# Tuning an antibody Fv against a zebra mussel C1q domain-containing protein

How do you hold a surface where aromatic rings are scattered among amides and charges? That is the problem at this site on the C1q domain-containing protein of Dreissena polymorpha. Its strands and loops offer nonpolar surface to bury, but covering it also takes water away from polar neighbours, which then need new partners.

Target: MANLDHTVEVLHVNQRIEFNNVMLNTGGGYSSSGLFIAPVSGTYLFAFSIHMNRYQQIFTQLMINGNPVNSAITESFSNYGDTQGTAVSIAYVNAGWHVWVEMFHDQQTRIEGSYGGSSFCGTLLA

Starting Fv: VH: EVQLVESGAEVKKPGSSVKVSCKASGGDFRHYPISWVRQAPGQGLEWMGRILPGMRHARYAQKFQGRVTITADESTSTAYMELSSLRSEDTAVYYCARDGSGRAGYALAYWGQGTTVTVSS VL: QSALTQPASVSGSLGQSVTISCTGTSSDIDDDSYVSWYQQHPGKAPNLMIYDSNRFPGVSNRFSGSKSGNTASLTISGLQAEDEADYYCSSYIGPSRYVFGGGTKLTVL

Predicted complex (target, then binder):
Amino acid sequence: MANLDHTVEVLHVNQRIEFNNVMLNTGGGYSSSGLFIAPVSGTYLFAFSIHMNRYQQIFTQLMINGNPVNSAITESFSNYGDTQGTAVSIAYVNAGWHVWVEMFHDQQTRIEGSYGGSSFCGTLLA
Amino acid sequence: EVQLVESGAEVKKPGSSVKVSCKASGGDFRHYPISWVRQAPGQGLEWMGRILPGMRHARYAQKFQGRVTITADESTSTAYMELSSLRSEDTAVYYCARDGSGRAGYALAYWGQGTTVTVSS
Amino acid sequence: QSALTQPASVSGSLGQSVTISCTGTSSDIDDDSYVSWYQQHPGKAPNLMIYDSNRFPGVSNRFSGSKSGNTASLTISGLQAEDEADYYCSSYIGPSRYVFGGGTKLTVL
């Protein structure tokens, strides 16, 4: 489990979101750089949430081994209008595969780190 | 080089609909919103809405909500704007425009040549 | 009616500078909104000149933009005949709201 502990600026498409505040890392597969490397093959659950409060749209995707799996859409229609978008995925992942969340939209955006609302988690199910 | 090429001029009767196309080239169509902006004769610019083609996600200006539909076809790199229930005040030049990248992503960086739509009985 | 207020016209002599203002309410222009400037010659599509106080690639350094409070400004120095055009400001205020000023006709004397 990891979240953001500060506001992060995202500038470009395919930029990885670095959920830097590591709260739980059983098995050691996650890095504060925002990258999960699966330690074992199996069926995993992943969830991520993106919090924002600016005049912005953020389109993010969960990437598994370079392929998009699921997306979240987060939109704020006012300054300080807090919104949160969440995506949950279940997928089979081979050991050594990389998992991360990245920006789909090529636009300068701000992801809020307040209140733990921007987070990434994953667990092996089977 | 990013280029946007719009469909030809249209003459329409009140109460009908118009669908204008915008073919994009010179970039990755999926990742950049396409906006539609109109300009009535002798008037200023008016933003109608936008679509992010790769997500097929569209948002509209409140004034046009319910009358405008913006779509995109990734296989042809073409965006479409359809305006229904046409009135004489809808007579305008209709531009498509693509967002810039990064900090320019909040600006309309590349424009089509414009499509004249005339609504008359 | 335009959400952003611009003067209807401005004029200047060759080689001089002019400034075009763009004023909105706090809901239309604030510290976090993104203001841009477009140039439009007769019969042509608009061209992006300034985005968030930065010049778009290929735009002359004679063009500069700034924003303070609820007002944005476009300054054109060293006026040339080809600068004679209509100029529009815009503000991005959220996913469903992109607004233009009424436009300013620049006449080069």

All structures and outcomes here are computed, by comparing predicted interfaces, and none is measured. Numbering runs sequentially along each chain, without an antibody scheme. Binder residues carry a VH or VL label, and the template is the best design so far.

At the start, the VH loops cover target F59 and the loop from F104 to Q108, while the VL loops meet target R54, Y55, F77 and N79.

## 1. VH Y32G

VH Y32, in CDR-H1, lies against target D106 and hydrogen bonds to it. Introduce VH Y32G and what you get is a decline in predicted binding.

Glycine only grazes target D106, and the pose shifts. VH H31 gains a backbone hydrogen bond to that aspartate, but VH L52 leaves target F104 and VH M55 leaves target Q61 and S71. The tyrosine probably helps position the neighbouring loop as well as making its own contact.

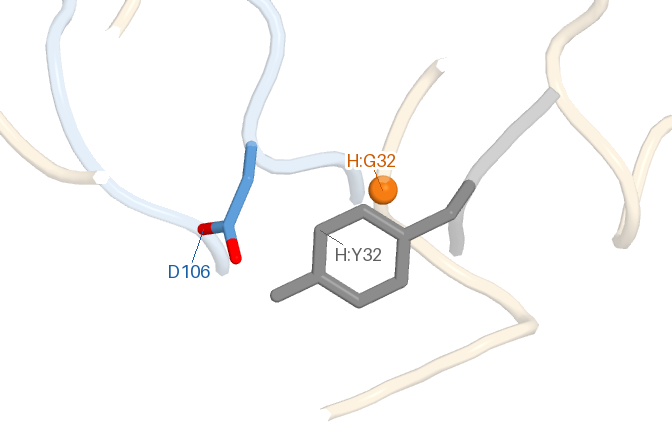
VH Y32G beside target D106, with the old side chain in gray, the new one in orange and the target in blue. Only one of the repeated predictions is pictured each time, with dashes for its possible hydrogen bonds; the text goes by what most predictions agree on, which may be fewer bonds.

## 2. VH D99S

VH D99, in CDR-H3, has no consistent contact with the target. The predicted interaction of the VH D99S variant gains strength over the template, so the edit is carried forward.

Serine makes no lasting contact either, and the backbone hydrogen bond from VH G105 to target Q107 disappears. The contacts don't explain the gain, though removing a charge might affect how the loop sits.

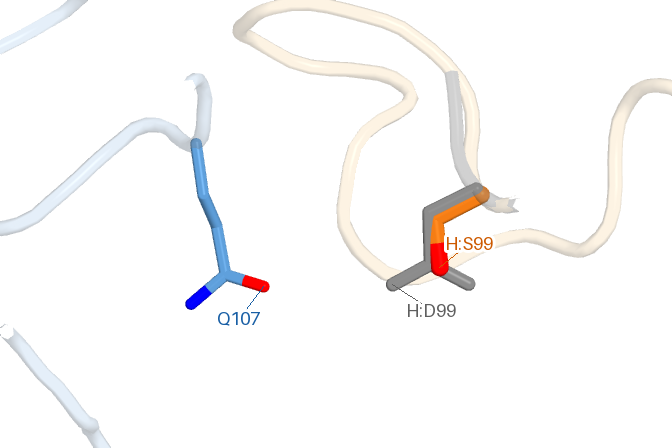
VH D99S, shown with target Q107.

## 3. VH M55W

VH M55, in CDR-H2, nestles among target F59, Q61, S71 and F104. With VH M55W, this binder is predicted to grip the target worse.

The Fv adopts a different pose, with tryptophan against target V13 and H105. Methionine can bend to follow an uneven surface, and the bulky, rigid indole probably cannot occupy the same spot.

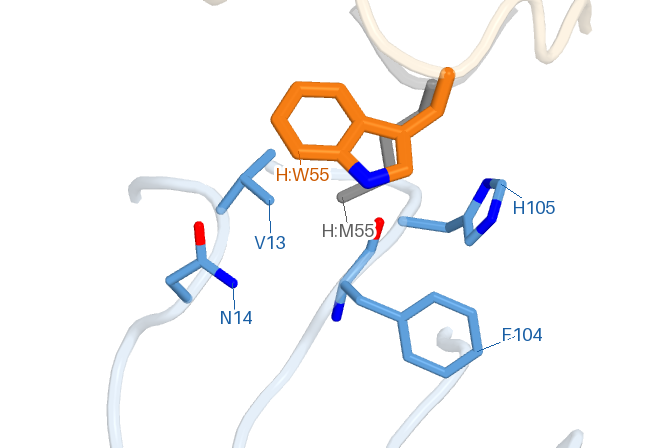
VH M55W with target V13, N14, F104 and H105, the old binder laid onto the new pose.

## 4. VL G94A

VL G94, in CDR-L3, only brushes target Y55 and S76. The sequence containing VL G94A is predicted to bind the target far more loosely.

The variant cannot be placed reliably on the target, so there are no new contacts to read. The loop may need backbone angles that favor glycine, or it may lack room for even a methyl group.

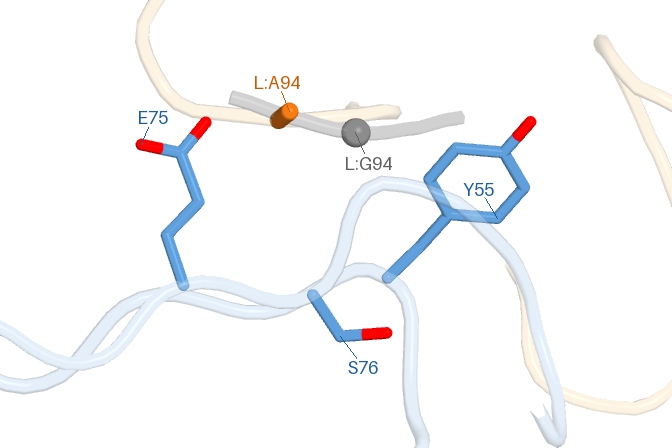
VL G94A, shown with target Y55, E75 and S76.

## 5. VH Y32G with VH S99 in place

In the template carrying VH S99, VH Y32 still rests on target D106 and hydrogen bonds to it. Introduce VH Y32G here and you get a large decline in predicted binding.

Glycine again hardly reaches the aspartate, and the pose shifts. VH R50 finds hydrogen bonds to target Q57 and Q107, but VH R30 and VH H31 lose target F104, and VH L52 loses target F59. In both backgrounds, the tyrosine appears to keep the surrounding contacts in register.

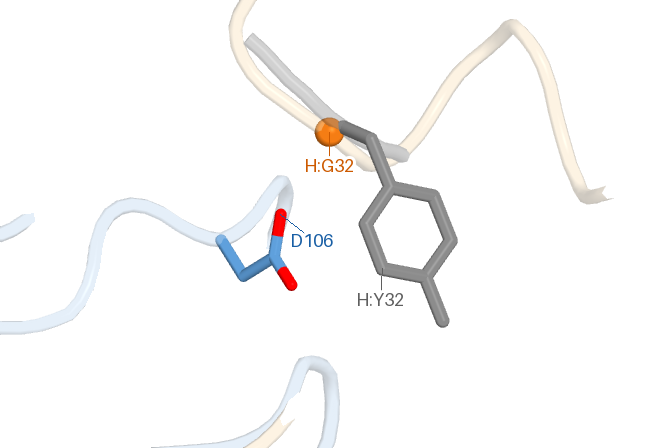
VH Y32G with target D106, the old binder laid onto the new pose.

## 6. VL D32E

VL D32, in CDR-L1, forms a salt bridge with target R54 and lies against R54, Y55 and N79. The modelled interaction of the VL D32E variant keeps about the strength of the template, which stays unchanged.

Glutamate preserves those contacts and adds a salt bridge to target R110. The extra ion pair may only repay the cost of desolvating it and ordering a longer side chain.

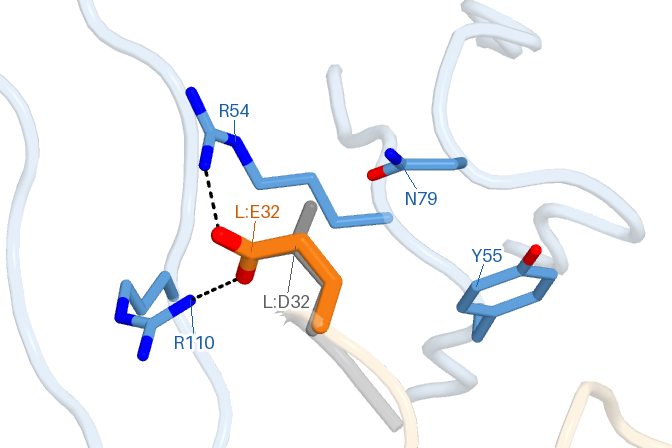
VL D32E among target R54, Y55, N79 and R110.

## 7. VL P95Y

VL P95, in CDR-L3, sits against target Q57, E75 and F77. With VL P95Y, this binder is expected to grip the target far worse.

No dependable binding geometry emerges. Tyrosine both removes proline's backbone restraint and adds a large ring, and either change could spoil the fit of the loop.

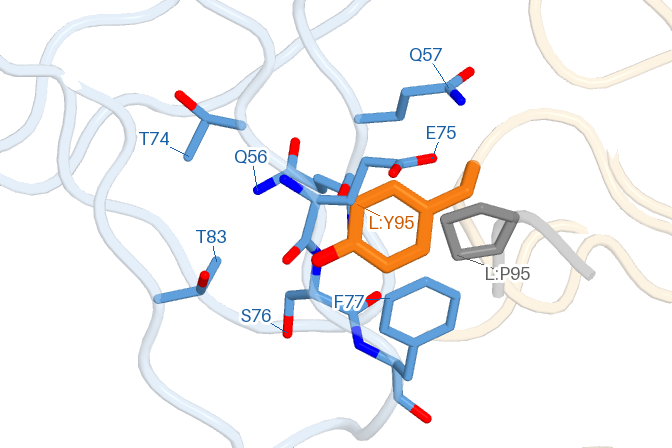
VL P95Y laid onto the earlier design's pose, with target residues including Q57, E75 and F77.

## 8. VL I93V

VL I93, also in CDR-L3, leans on target Y55. The sequence containing VL I93V is predicted to bind about as tightly as the template, and the edit is not kept.

Valine only skims target Y55 and F77, while VH Y106 gains a hydrogen bond to target Q56. Isoleucine's extra carbon seems to contribute little, or its loss is offset elsewhere.

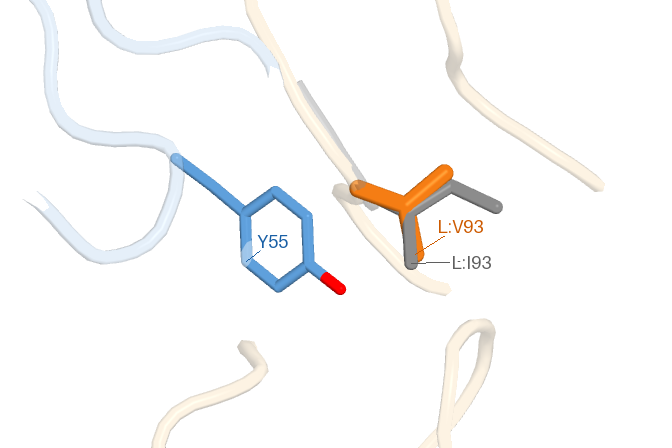
VL I93V beside target Y55.

## 9. VH Y106L

VH Y106, in CDR-H3, lies along target Q107 and Q108 and hydrogen bonds to the Q108 backbone. Introduce VH Y106L and the result is a steep decline in computed binding.

The variant's placement is too uncertain to assign contacts. Leucine has neither a flat ring nor a side-chain hydrogen bond donor, which likely makes it a poor partner for this polar loop.

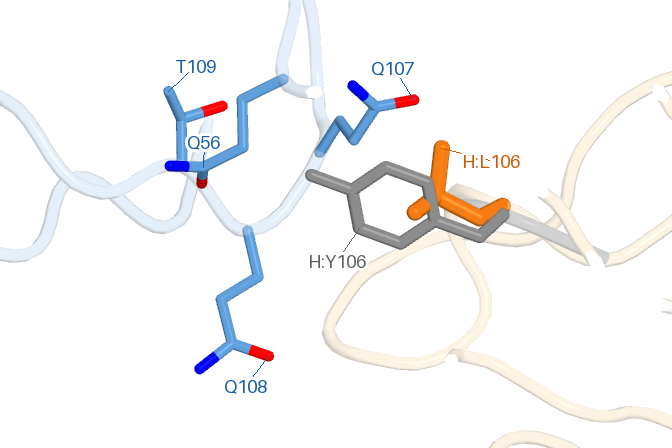
VH Y106L laid onto the earlier design's pose, with target Q56, Q107, Q108 and T109.

## 10. VH H31K

VH H31, in CDR-H1, touches target V13 and F104. The predicted interaction of the VH H31K variant gains strength over the template, and this variant takes its place.

Lysine keeps those contacts, reaches target H105, and hydrogen bonds to target N14 and the F104 backbone. Its own backbone pairs with that of target D106. Elsewhere, VH Y106 and VL Y34 hydrogen bond to target Q56 and VH R59 meets target F77, although VH R30 leaves target F104. Lysine plausibly suits this mixed patch because its methylenes cover nonpolar surface while its amine reaches acceptors beyond.

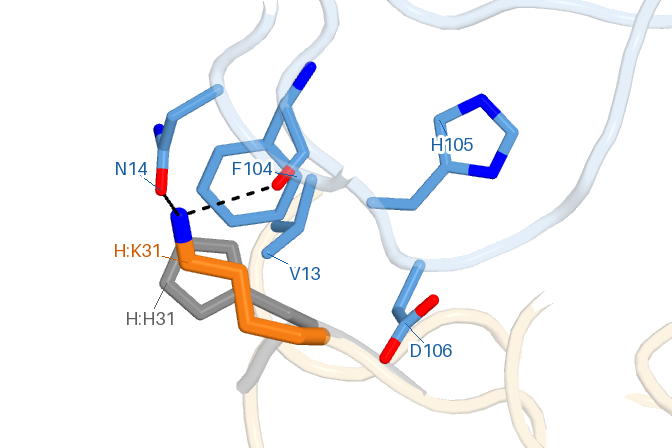
VH H31K with target V13, N14, F104, H105 and D106.

## 11. VH M55H

VH M55 now rests against target F59, Q61 and F104. With VH M55H, the binder's modelled grip on the target is worse.

Histidine retains the aromatic neighbours but loses target Q61. Hydrogen bonds from VH K31 to the target F104 backbone and from VH H57 to target E75 also go. Since a small ring and a large one both fall short, this spot probably prefers a flexible, nonpolar chain.

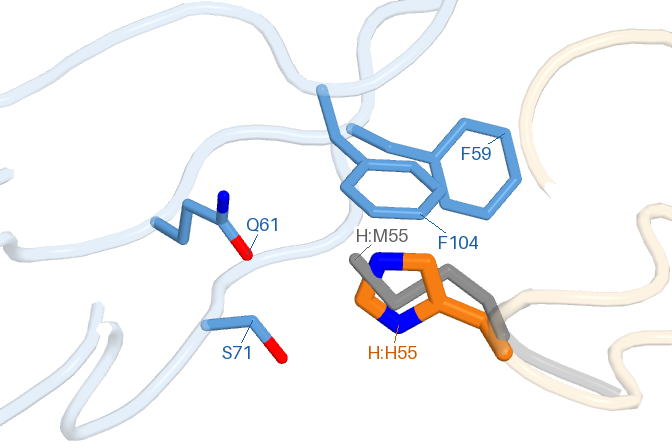
VH M55H among target F59, Q61, S71 and F104.

## 12. VH P33F

VH P33, in CDR-H1, makes no persistent target contact in this template. The sequence containing VH P33F is predicted to bind the target more tightly, and it becomes the template.

Phenylalanine settles against target strand residues Q57 and F59. VH R50 gains a hydrogen bond to target Q57 and a salt bridge with target E75, which loses its hydrogen bond to VH H57. The VH G105 backbone also regains target Q107. The ring likely fills space that proline leaves empty, and may help organize the polar contacts around it.

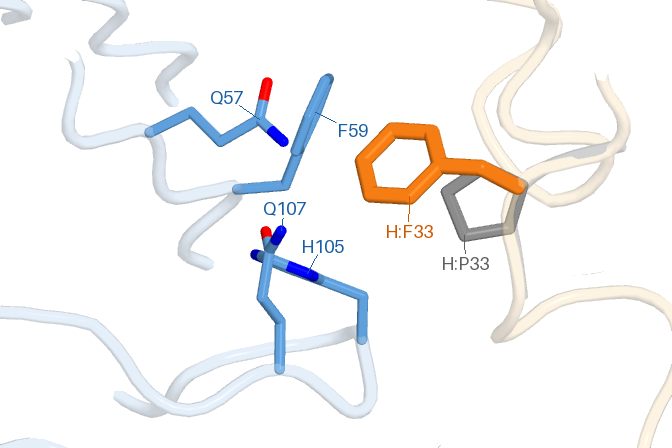
VH P33F with target Q57, F59, H105 and Q107.

## 13. VL S96A

VL S96, in CDR-L3, touches target F77. Introduce VL S96A and you get essentially no shift in predicted binding, so the template keeps serine.

Alanine makes only glancing contact with the ring. Neither the hydroxyl nor this small contact seems to matter much.

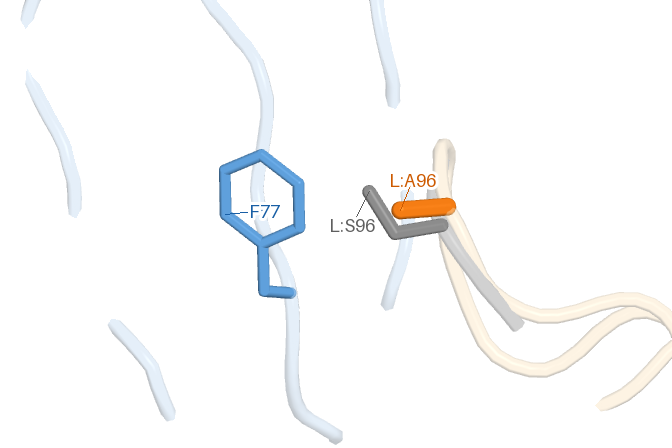
VL S96A beside target F77.

## 14. VL Y92F

VL Y92, in CDR-L3, lies against target Y55 and hydrogen bonds to its backbone. The computed interaction of the VL Y92F variant loses strength against the template.

Phenylalanine cannot make that bond and scarcely reaches target Y55. Other contacts rearrange: VL D32 gains a salt bridge with target R110, but VH R50 loses its bridge with target E75 and VH G105 its bond to target Q107. The hydroxyl is the only chemical difference, so it probably tethers the ring in place.

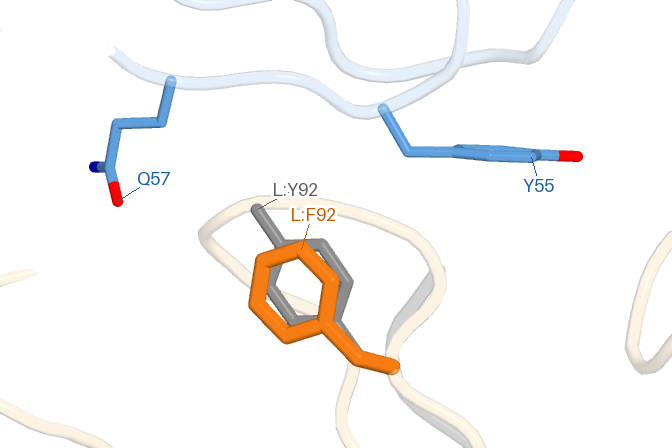
VL Y92F with target Y55 and Q57.

## 15. VH Y106R

VH Y106 now hydrogen bonds to target Q56 and the Q108 backbone while covering Q107 and Q108. With VH Y106R, this binder is predicted to grip the target worse.

Arginine keeps the hydrogen bonds and the contact with target Q107, but no longer lies against Q108. VL D30 and VL D32 also lose hold of target Y55. Taken with the leucine variant, this suggests that hydrogen bonding does part of tyrosine's job and the shape of the ring does the rest.

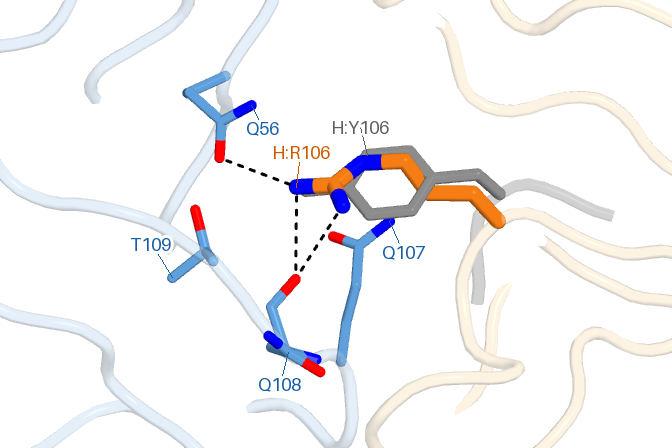
VH Y106R with target Q56, Q107, Q108 and T109.

## 16. VL D32L

In this template, VL D32 sits against target R54 and Y55 and hydrogen bonds to N79. The sequence containing VL D32L is expected to bind the target more loosely.

Leucine still touches target R54 and Y55 but cannot bond to N79. VH Y106 loses its bond to target Q56, and new salt bridges from VL D30 to target R54 and VH R103 to target E9 do not make up the difference. Since glutamate is tolerated, this polar, basic corner likely favors a carboxylate.

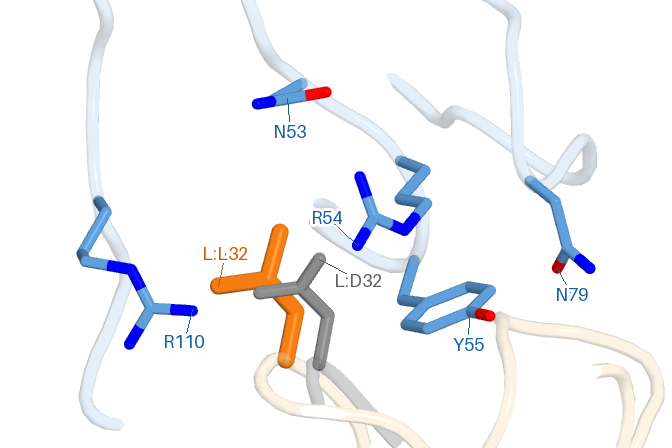
VL D32L among target N53, R54, Y55, N79 and R110.

## The final design

The best design combines VH D99S, VH H31K and VH P33F. It is predicted to bind far better than the start, and its interface is modelled with confidence.

Final Fv: VH: EVQLVESGAEVKKPGSSVKVSCKASGGDFRKYFISWVRQAPGQGLEWMGRILPGMRHARYAQKFQGRVTITADESTSTAYMELSSLRSEDTAVYYCARSGSGRAGYALAYWGQGTTVTVSS VL: QSALTQPASVSGSLGQSVTISCTGTSSDIDDDSYVSWYQQHPGKAPNLMIYDSNRFPGVSNRFSGSKSGNTASLTISGLQAEDEADYYCSSYIGPSRYVFGGGTKLTVL

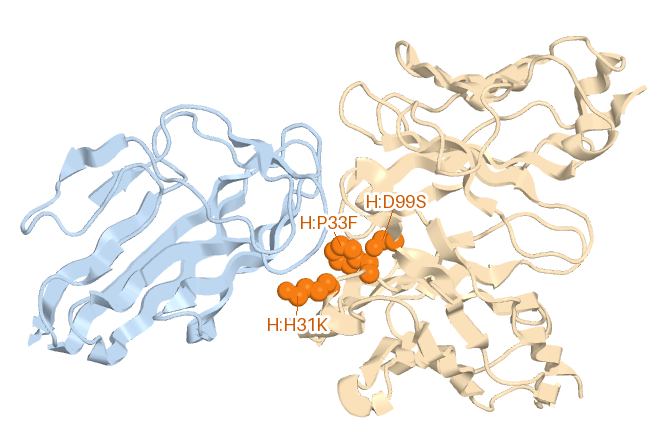
The whole final complex, with the target in pale blue, the binder in pale orange and the side chains that differ from the start as orange spheres.

## What this target wants from a binder

The predictions favor side chains that combine packing with hydrogen bonding along the target loop from F104 to Q108. That means lysine at VH 31, which also reaches target N14, and tyrosines at VH 32 and VH 106. Over the strands around target F59, they favor nonpolar groups of the appropriate shape: phenylalanine at VH 33 and flexible methionine at VH 55. VH R50 and VH R59 pair with target E75, though no variant tests them. Serine is preferred to aspartate at VH 99 without any steady contact.

On the VL side, the predictions favor a tyrosine at VL 92 for the target Y55 backbone, an acidic residue at VL 32 near target R54 and N79, and an intact VL G94 and VL P95. VL 93 and VL 96 tolerate modest trimming.

The edits they disfavor put rings at VH 55, add bulk at VL 94 or VL 95, replace the tyrosines at VH 32, VH 106 or VL 92, or make VL 32 nonpolar. An added salt bridge is not, by itself, a reason to expect tighter binding here.